Reshaping a Helical Minibinder for an IS5 Family Transposase

The surface covered by this binder, on an IS5 family transposase from Bacteroidales, was built mostly from helices, with contributions from strand and loop residues. It comprised a cluster of acidic side chains and a largely nonpolar stretch bordered by aromatic rings. The binder, 63 residues long, laid two helices across it.

The target, possibly one domain of the full protein, had this sequence: MYLTDLTDAQKEYIKGTILMDNWRSKYDFFLILDAIIFIDVSGVQWRNLPHEYPKWQTVYYYFRRWGAMDAFSELEDVLIQKVRLKKGESPTPTIGAIDSQSSRSALPRSEKGIDGNKKVKGVKRNIITDKDGDILEGSTTPANMHDSKTAYALVALLVATFPWIKRIYADRGYRGNFIETAKHDFGIDIEITHSNYSGKFVPAKKRWVVERTFAWLDNFRRLCRNYEETTASANEMLMVAAVVLTLRKLTSVNNNF

The starting binder had this sequence: MSLRRLRRERRRLLRRLVARYLRALDSEDDDELQRQPKEIARKARDLRREIDREEREDRRRRR

Predicted complex (target, then binder):
Amino acid sequence: MYLTDLTDAQKEYIKGTILMDNWRSKYDFFLILDAIIFIDVSGVQWRNLPHEYPKWQTVYYYFRRWGAMDAFSELEDVLIQKVRLKKGESPTPTIGAIDSQSSRSALPRSEKGIDGNKKVKGVKRNIITDKDGDILEGSTTPANMHDSKTAYALVALLVATFPWIKRIYADRGYRGNFIETAKHDFGIDIEITHSNYSGKFVPAKKRWVVERTFAWLDNFRRLCRNYEETTASANEMLMVAAVVLTLRKLTSVNNNF
Amino acid sequence: MSLRRLRRERRRLLRRLVARYLRALDSEDDDELQRQPKEIARKARDLRREIDREEREDRRRRR
């Protein structure tokens, strides 16, 4: 039993989901999931997966298959509603916060770009969270993409899953056409923080939750740098971490998110 | 096919369209950059309307 393995309480939150109900394999579902989580948290190479887990080729096959099915994002969506209810909140968030983080890519032959401003050669992780830092949507792109250009696509995905969002807080890097198109196409008010157009200051606390969420993602050694060859696989690692963070909130006594 | 499964398949389609759009941004393909945002917006709004309908139906059934 590894410290990263899901607890019985955490497993109970996953039972009854479509991913679990549709499981048709000789392999134990939670043993495969625990192995994927072990890779994401420890950062070890797939080939060095501990032998207590199924063969790494089997685990990698399910990582890719579940990623292609959007399974981690679907699981996260269900778990978010549960964690919000546990906190005494509506399961349907109305406020979001958007930001990105550049992460250096380790592999010479991988999908990546250069973030010239931060001098990072790698990928950019784009997330939208609720007011508590729960990850509602995530997208991973080469690092050369501007935040405002990818934000439209991310908001479109958000609206398809969480249509109740009315307002999203963002930093100055999101200024421009994105604000108008988000309002026109989705009815969402993008509110710029720190330095605004009128000189008014939007409270930093609402932006801070995204910064804190990225700090927690850095505790996943597979996310400290980008070790994935494709941006699709990089995004699956991000979404696995999102699921783990939400499960930890669901089972924590001192959960203040 | 159930409504839940149909909605899941439409969401996956939307994710594929978004991925294509992001690749077009990286390659600066002007034709795709003009075409893709309208289709993305339309599909996202269609999914939003479906969720709203399902919520209204669920409320009626709880009487």

All structures were computed, and every effect on binding was judged from the predicted interface rather than measured. Each design was made from, and compared with, the best one so far, called the template.

Design 1 carried p.Ser27Ala + p.Glu55Phe. Binder Ser27, in helix 1, had no lasting target contact, while Glu55, in helix 2, lay against target Trp164 and hydrogen-bonded to it. Following these changes, the binder was predicted to bind more tightly, and it became the template. Ala27 remained free of the target, Phe55 rested on Trp164, and binder Asp52 took over the hydrogen bond, while binder Asp26 lost one to target Asn144. Pairing two aromatic rings may have helped, although neither change was tested alone.

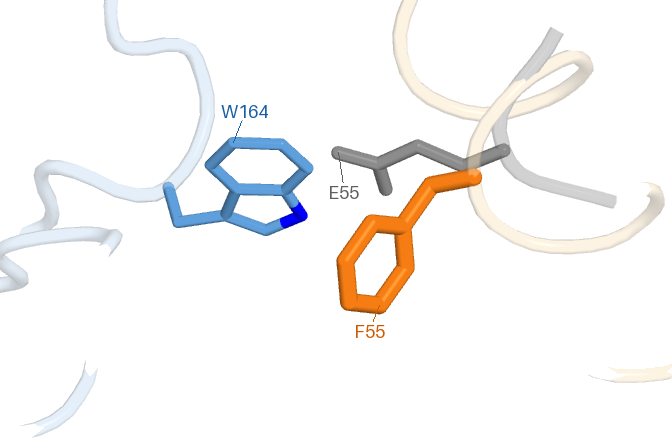
The p.Glu55Phe change beside target Trp164, with the old side chain in gray, the new one in orange and the target in blue. Dashes in these pictures mark polar contacts in a single prediction; the text goes by what most predictions agree on, which may be fewer bonds.

In helix 1, binder Arg15 touched target Asp70 and Leu157 and formed salt bridges with Asp77 and Glu137. Consider design 2, p.Arg15Trp. Relative to the template, its predicted affinity was greatly lowered. The binder could no longer be placed reliably, probably because a bulky, neutral ring could not replace a positive charge among acidic residues.

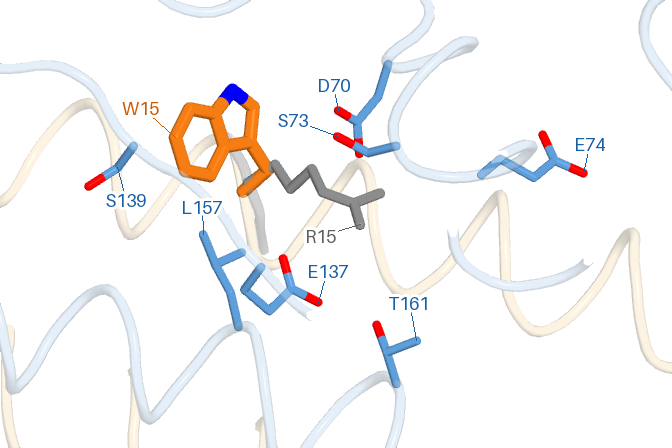
The p.Arg15Trp change near target Asp70, Glu74, Glu137 and Leu157.

Design 3 combined p.Arg11Pro + p.Phe55Trp. Binder Arg11, in helix 1, only grazed target Glu74, Ala160 and Thr161, and binder Phe55 lay on target Trp164. This variant was predicted to bind worse, and its position on the target was uncertain. Proline lacks the backbone hydrogen that helical bonding requires and may have disturbed helix 1, but the larger ring at 55 could also have contributed.

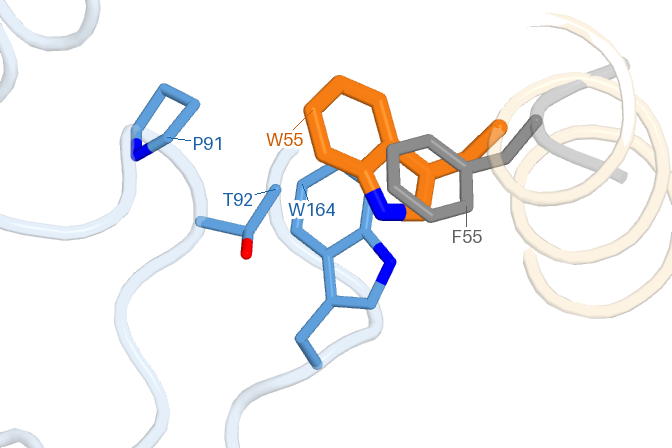
The p.Phe55Trp change with target Pro91, Thr92 and Trp164.

Design 4 introduced p.Leu14Arg in helix 1, where the binder's leucine had met target Leu157. With arginine in place, the target was expected to be engaged far worse than by the template. No dependable model of the complex emerged. Forcing a charge into a nonpolar contact between two leucines was the likely cost.

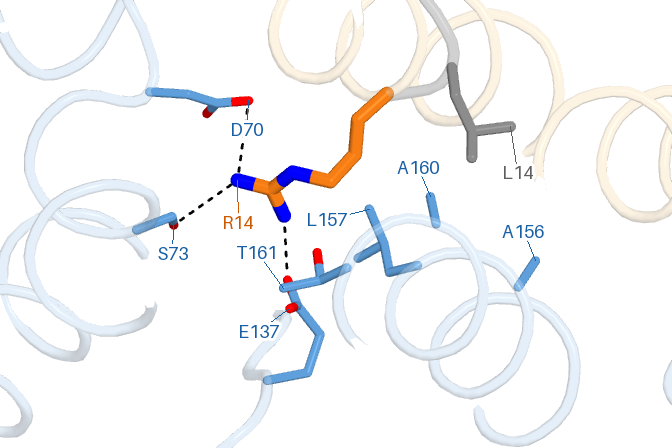
The p.Leu14Arg change near target Ala156, Leu157, Ala160 and Thr161.

Design 5, p.Arg11Tyr + p.Leu14Asn, replaced both the lightly engaged binder Arg11 and the leucine facing target Leu157. The predicted effect was much weaker binding, and no contacts could be assigned with confidence. Asparagine, like arginine before it, is polar, which suggested that position 14 needed a hydrophobic side chain, though the tyrosine's share was unknown.

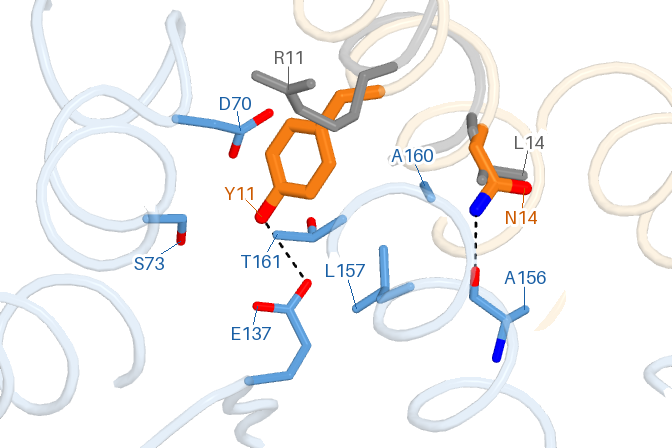
The p.Arg11Tyr + p.Leu14Asn changes near target Asp70, Leu157, Ala160 and Thr161.

Design 6 carried p.Asp26Arg + p.Ala44Ile. Binder Asp26, in helix 1, touched target Met145, and binder Ala44, in helix 2, touched target Ala156. Following these changes, the binder was predicted to bind about as tightly as the template, which was retained. Arg26 reached target Pro142 as well as Met145, and Ile44 shifted to target Val159 and Phe186. Binder Leu22 and Ile40 gained contacts while Ala41, Arg45 and Arg48 lost some, so gains and losses may have cancelled.

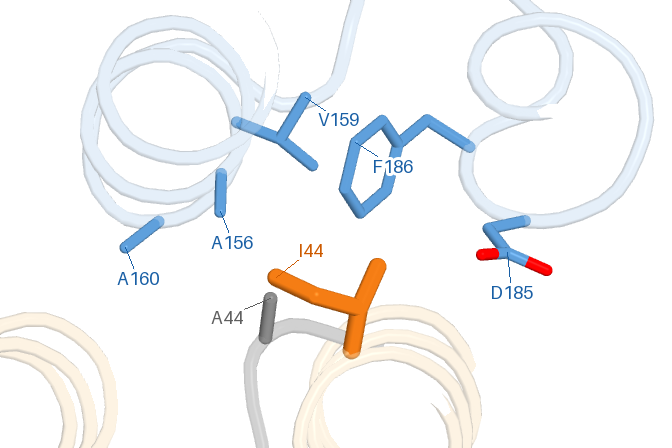
The p.Ala44Ile change among target Ala156, Val159, Ala160, Asp185 and Phe186.

In helix 1, binder Arg12 hydrogen-bonded to the backbone of target Met69 and formed a salt bridge with Glu74, while binder Val18 sat on target Ala153 and Leu157. Consider design 7, p.Arg12Lys + p.Val18Met. Its computed affinity fell far below the template's, and its binding geometry was unresolved. Lysine might not have reproduced arginine's hydrogen bonding, or methionine might have been too long for the space that valine filled.

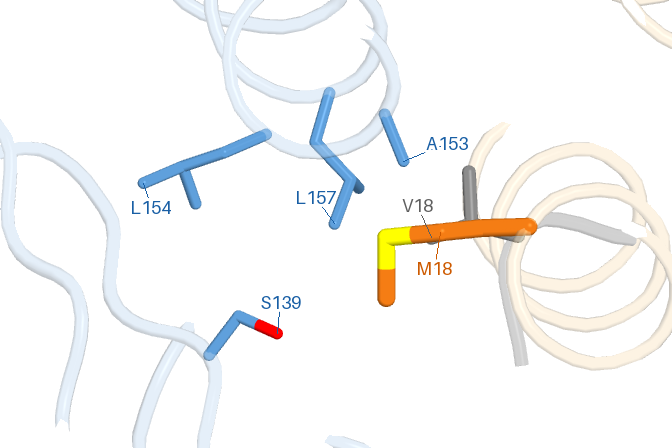
The p.Val18Met change beside target Ser139, Ala153, Leu154 and Leu157.

Design 8 made the change p.Arg45Gln in helix 2, where the binder's arginine donated a hydrogen bond to the backbone of target Asp185. The variant was predicted to bind about as well as the template and was not carried forward. Gln45 made the same bond, suggesting that a neutral donor sufficed.

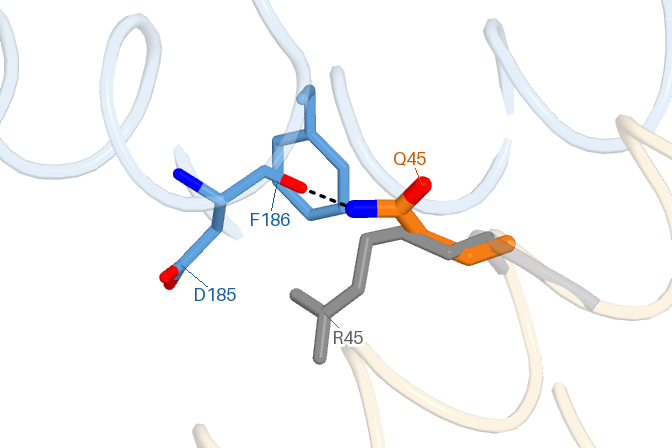
The p.Arg45Gln change beside target Asp185 and Phe186.

Design 9 combined p.Arg15Tyr + p.Ala41Leu. Binder Arg15 bridged to target Asp77 and Glu137, and binder Ala41, in helix 2, nestled against target Asp185 and Phe186. With both changes in place, modelled engagement was far worse than the template's, and no trustworthy arrangement was found. Loss of the charge at 15 was again a plausible cause, possibly compounded by crowding at 41.

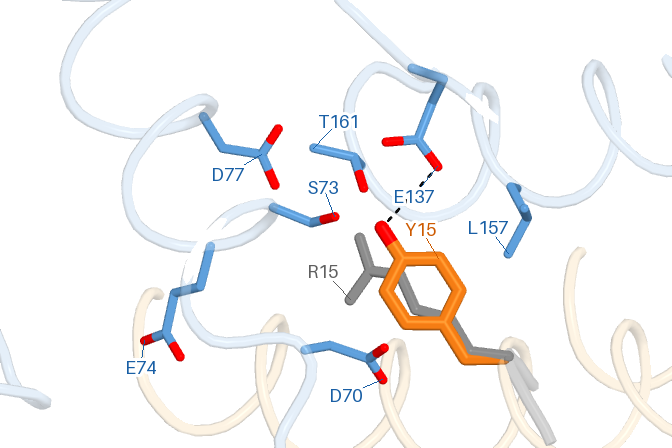
The p.Arg15Tyr change near target Asp70, Asp77, Glu137 and Leu157.

Design 10 carried p.Leu22Phe + p.Leu25Val, both in helix 1. Binder Leu22 touched target Thr141, Met145 and Thr150, and binder Leu25 touched target Met145 and Lys149. The predicted effect was stronger binding, and this design became the template. Phe22 kept the leucine's partners and added target Ser139 and Ala153, while Val25 preserved the contacts at its position. The broad ring may have covered this patch more fully, but its contribution was not isolated.

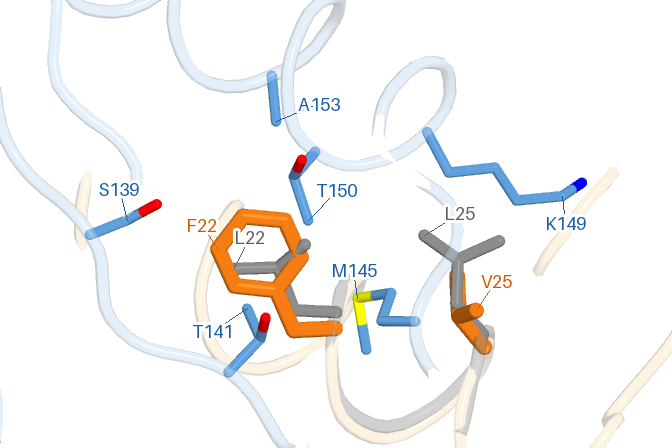
The p.Leu22Phe + p.Leu25Val changes against target Ser139, Thr141, Met145, Lys149, Thr150 and Ala153.

Design 11 introduced p.Arg7His at a helix 1 position with no persistent target contact. Following this change, the binder was expected to bind more tightly, and it became the template. His7 also made no lasting contact, although binder Arg11 now settled against target Thr161. The effect may have been indirect, as the contacts did not clearly explain it.

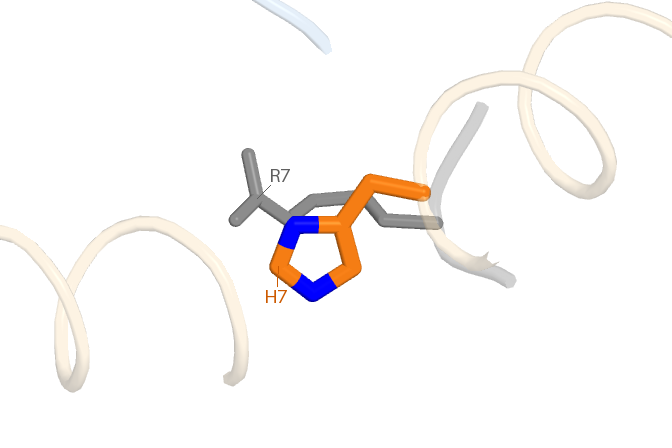
The p.Arg7His change, with no target residue close enough to be drawn.

Binder Arg12 still held target Met69 and Glu74, and binder Arg45 still bonded to the backbone of target Asp185. Consider design 12, p.Arg12Glu + p.Arg45Gln. Relative to the template, predicted affinity was sharply lowered. Glu12 only brushed target Ala68 and Met69, and new salt bridges from binder Arg11 and Arg15 to target Asp70 evidently did not compensate. Since Gln45 kept its bond and had made little difference alone, the probable cause was the negative charge placed near target Glu74.

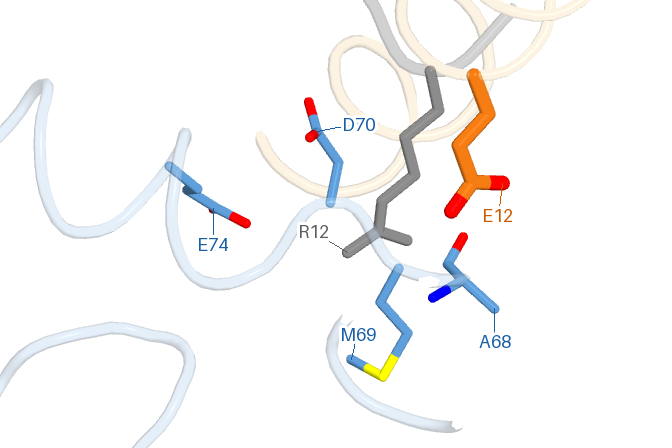
The p.Arg12Glu change near target Ala68, Met69, Asp70 and Glu74.

Design 13 combined p.Arg11Val + p.Arg15Met. Binder Arg11 now lay on target Ala160 and Thr161, hydrogen-bonding to the Ala160 backbone, and binder Arg15 formed a salt bridge with target Glu137. The variant was predicted to bind far worse and could not be positioned with any certainty. Methionine is long and flexible but uncharged, so the result again pointed to the charge at 15, although valine also could not supply Arg11's side-chain hydrogen bond.

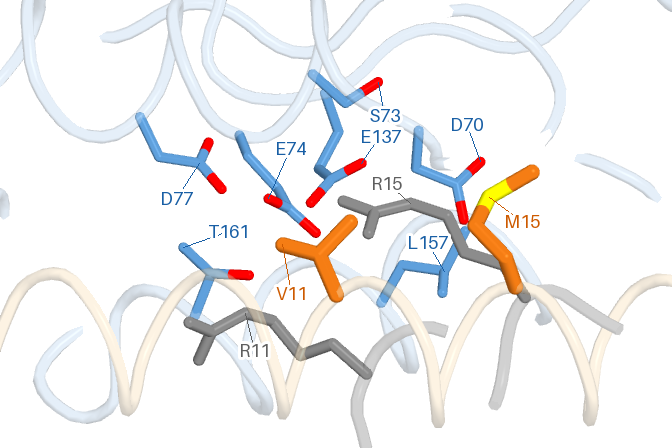
The p.Arg11Val + p.Arg15Met changes, laid onto the template's pose, near target Asp70, Asp77, Glu137 and Thr161.

Design 14 carried p.Arg8Met + p.Phe22Arg. Binder Arg8, in helix 1, touched target Ile18 and paired with Glu74, while binder Phe22 covered the patch around target Met145 and Thr150. With these changes in place, the target was expected to be engaged far worse than by the template. The modelled complex was too uncertain to interpret. Removing a salt bridge, putting a charge where the ring had been, or both could have been responsible.

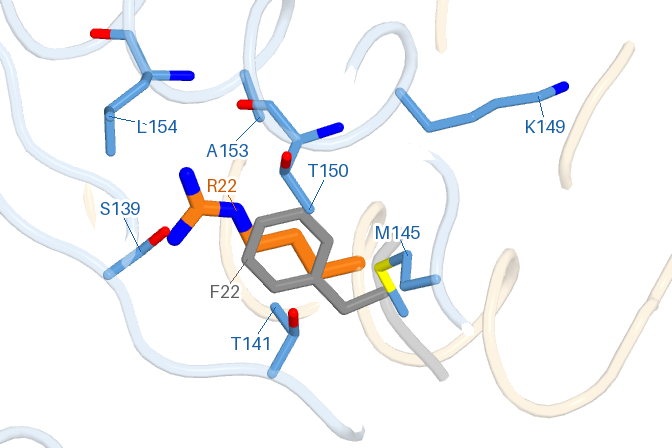
The p.Phe22Arg change, laid onto the template's pose, near target Thr141, Met145, Lys149, Thr150 and Ala153.

Design 15 introduced p.Leu33Thr + p.Asp52Ile in helix 2. Binder Leu33 scarcely reached target Lys149, while binder Asp52 touched target Pro163 and hydrogen-bonded to Trp164. The computed effect was stronger binding, and both changes were kept. Thr33 remained peripheral, and Ile52 lay against both Pro163 and Trp164. Elsewhere, binder Arg8 lost its salt bridge to target Glu74, binder Pro37 its backbone hydrogen bond to target Tyr152, and binder Phe55 a contact with target Pro163. Nonpolar packing at 52 may have outweighed these losses, though a role for Thr33 could not be excluded.

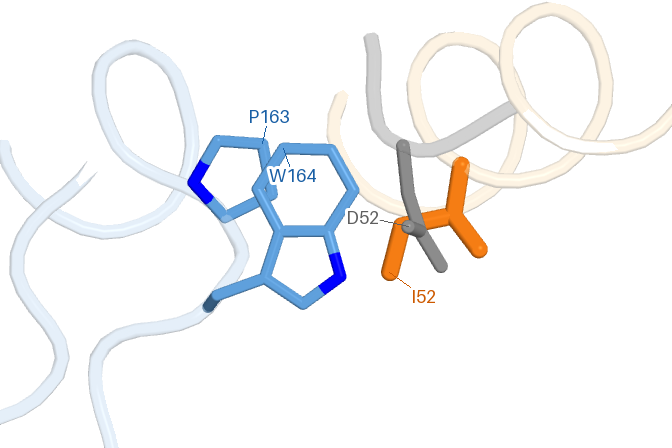
The p.Asp52Ile change beside target Pro163 and Trp164.

Design 15 was the best overall, with a confidently modelled interface and far better predicted binding than the start. It carried p.Arg7His + p.Leu22Phe + p.Leu25Val + p.Ser27Ala + p.Leu33Thr + p.Asp52Ile + p.Glu55Phe.

Its sequence was: MSLRRLHRERRRLLRRLVARYFRAVDAEDDDETQRQPKEIARKARDLRREIIREFREDRRRRR

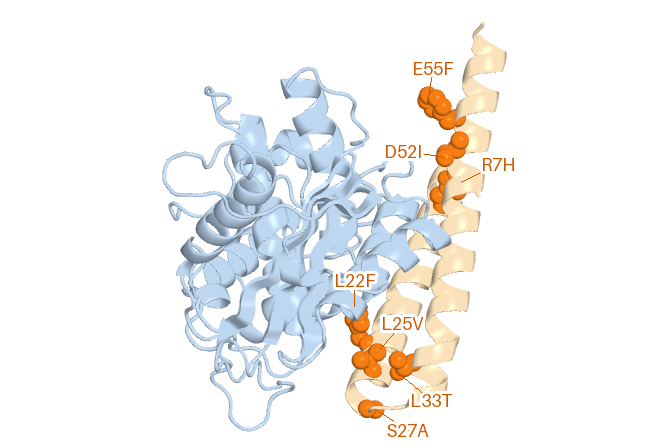
The whole final complex, with the target in pale blue, the binder in pale orange and the side chains that differ from the start as orange spheres.

The predictions favored a binder that matched each region of this surface. Facing the target's acidic Asp70, Glu74, Asp77 and Glu137, they favored arginine at binder positions 12 and 15, supported by Arg8 and Arg11. Over target Ala153 and Leu157 they favored the aliphatic binder residues Leu14 and Val18, with Phe22 and Val25 extending toward target Met145. In helix 2, alanine sufficed at 41 and 44, either donor tested served at 45, and hydrophobic Ile52 and Phe55 suited the target loop containing Pro163 and Trp164. The predictions argued most clearly against removing the charge at 15, reversing it at 12, or making 14 polar. Proline at 11, methionine at 18 and arginine at 22 also appeared best avoided, although each was tested only alongside another change.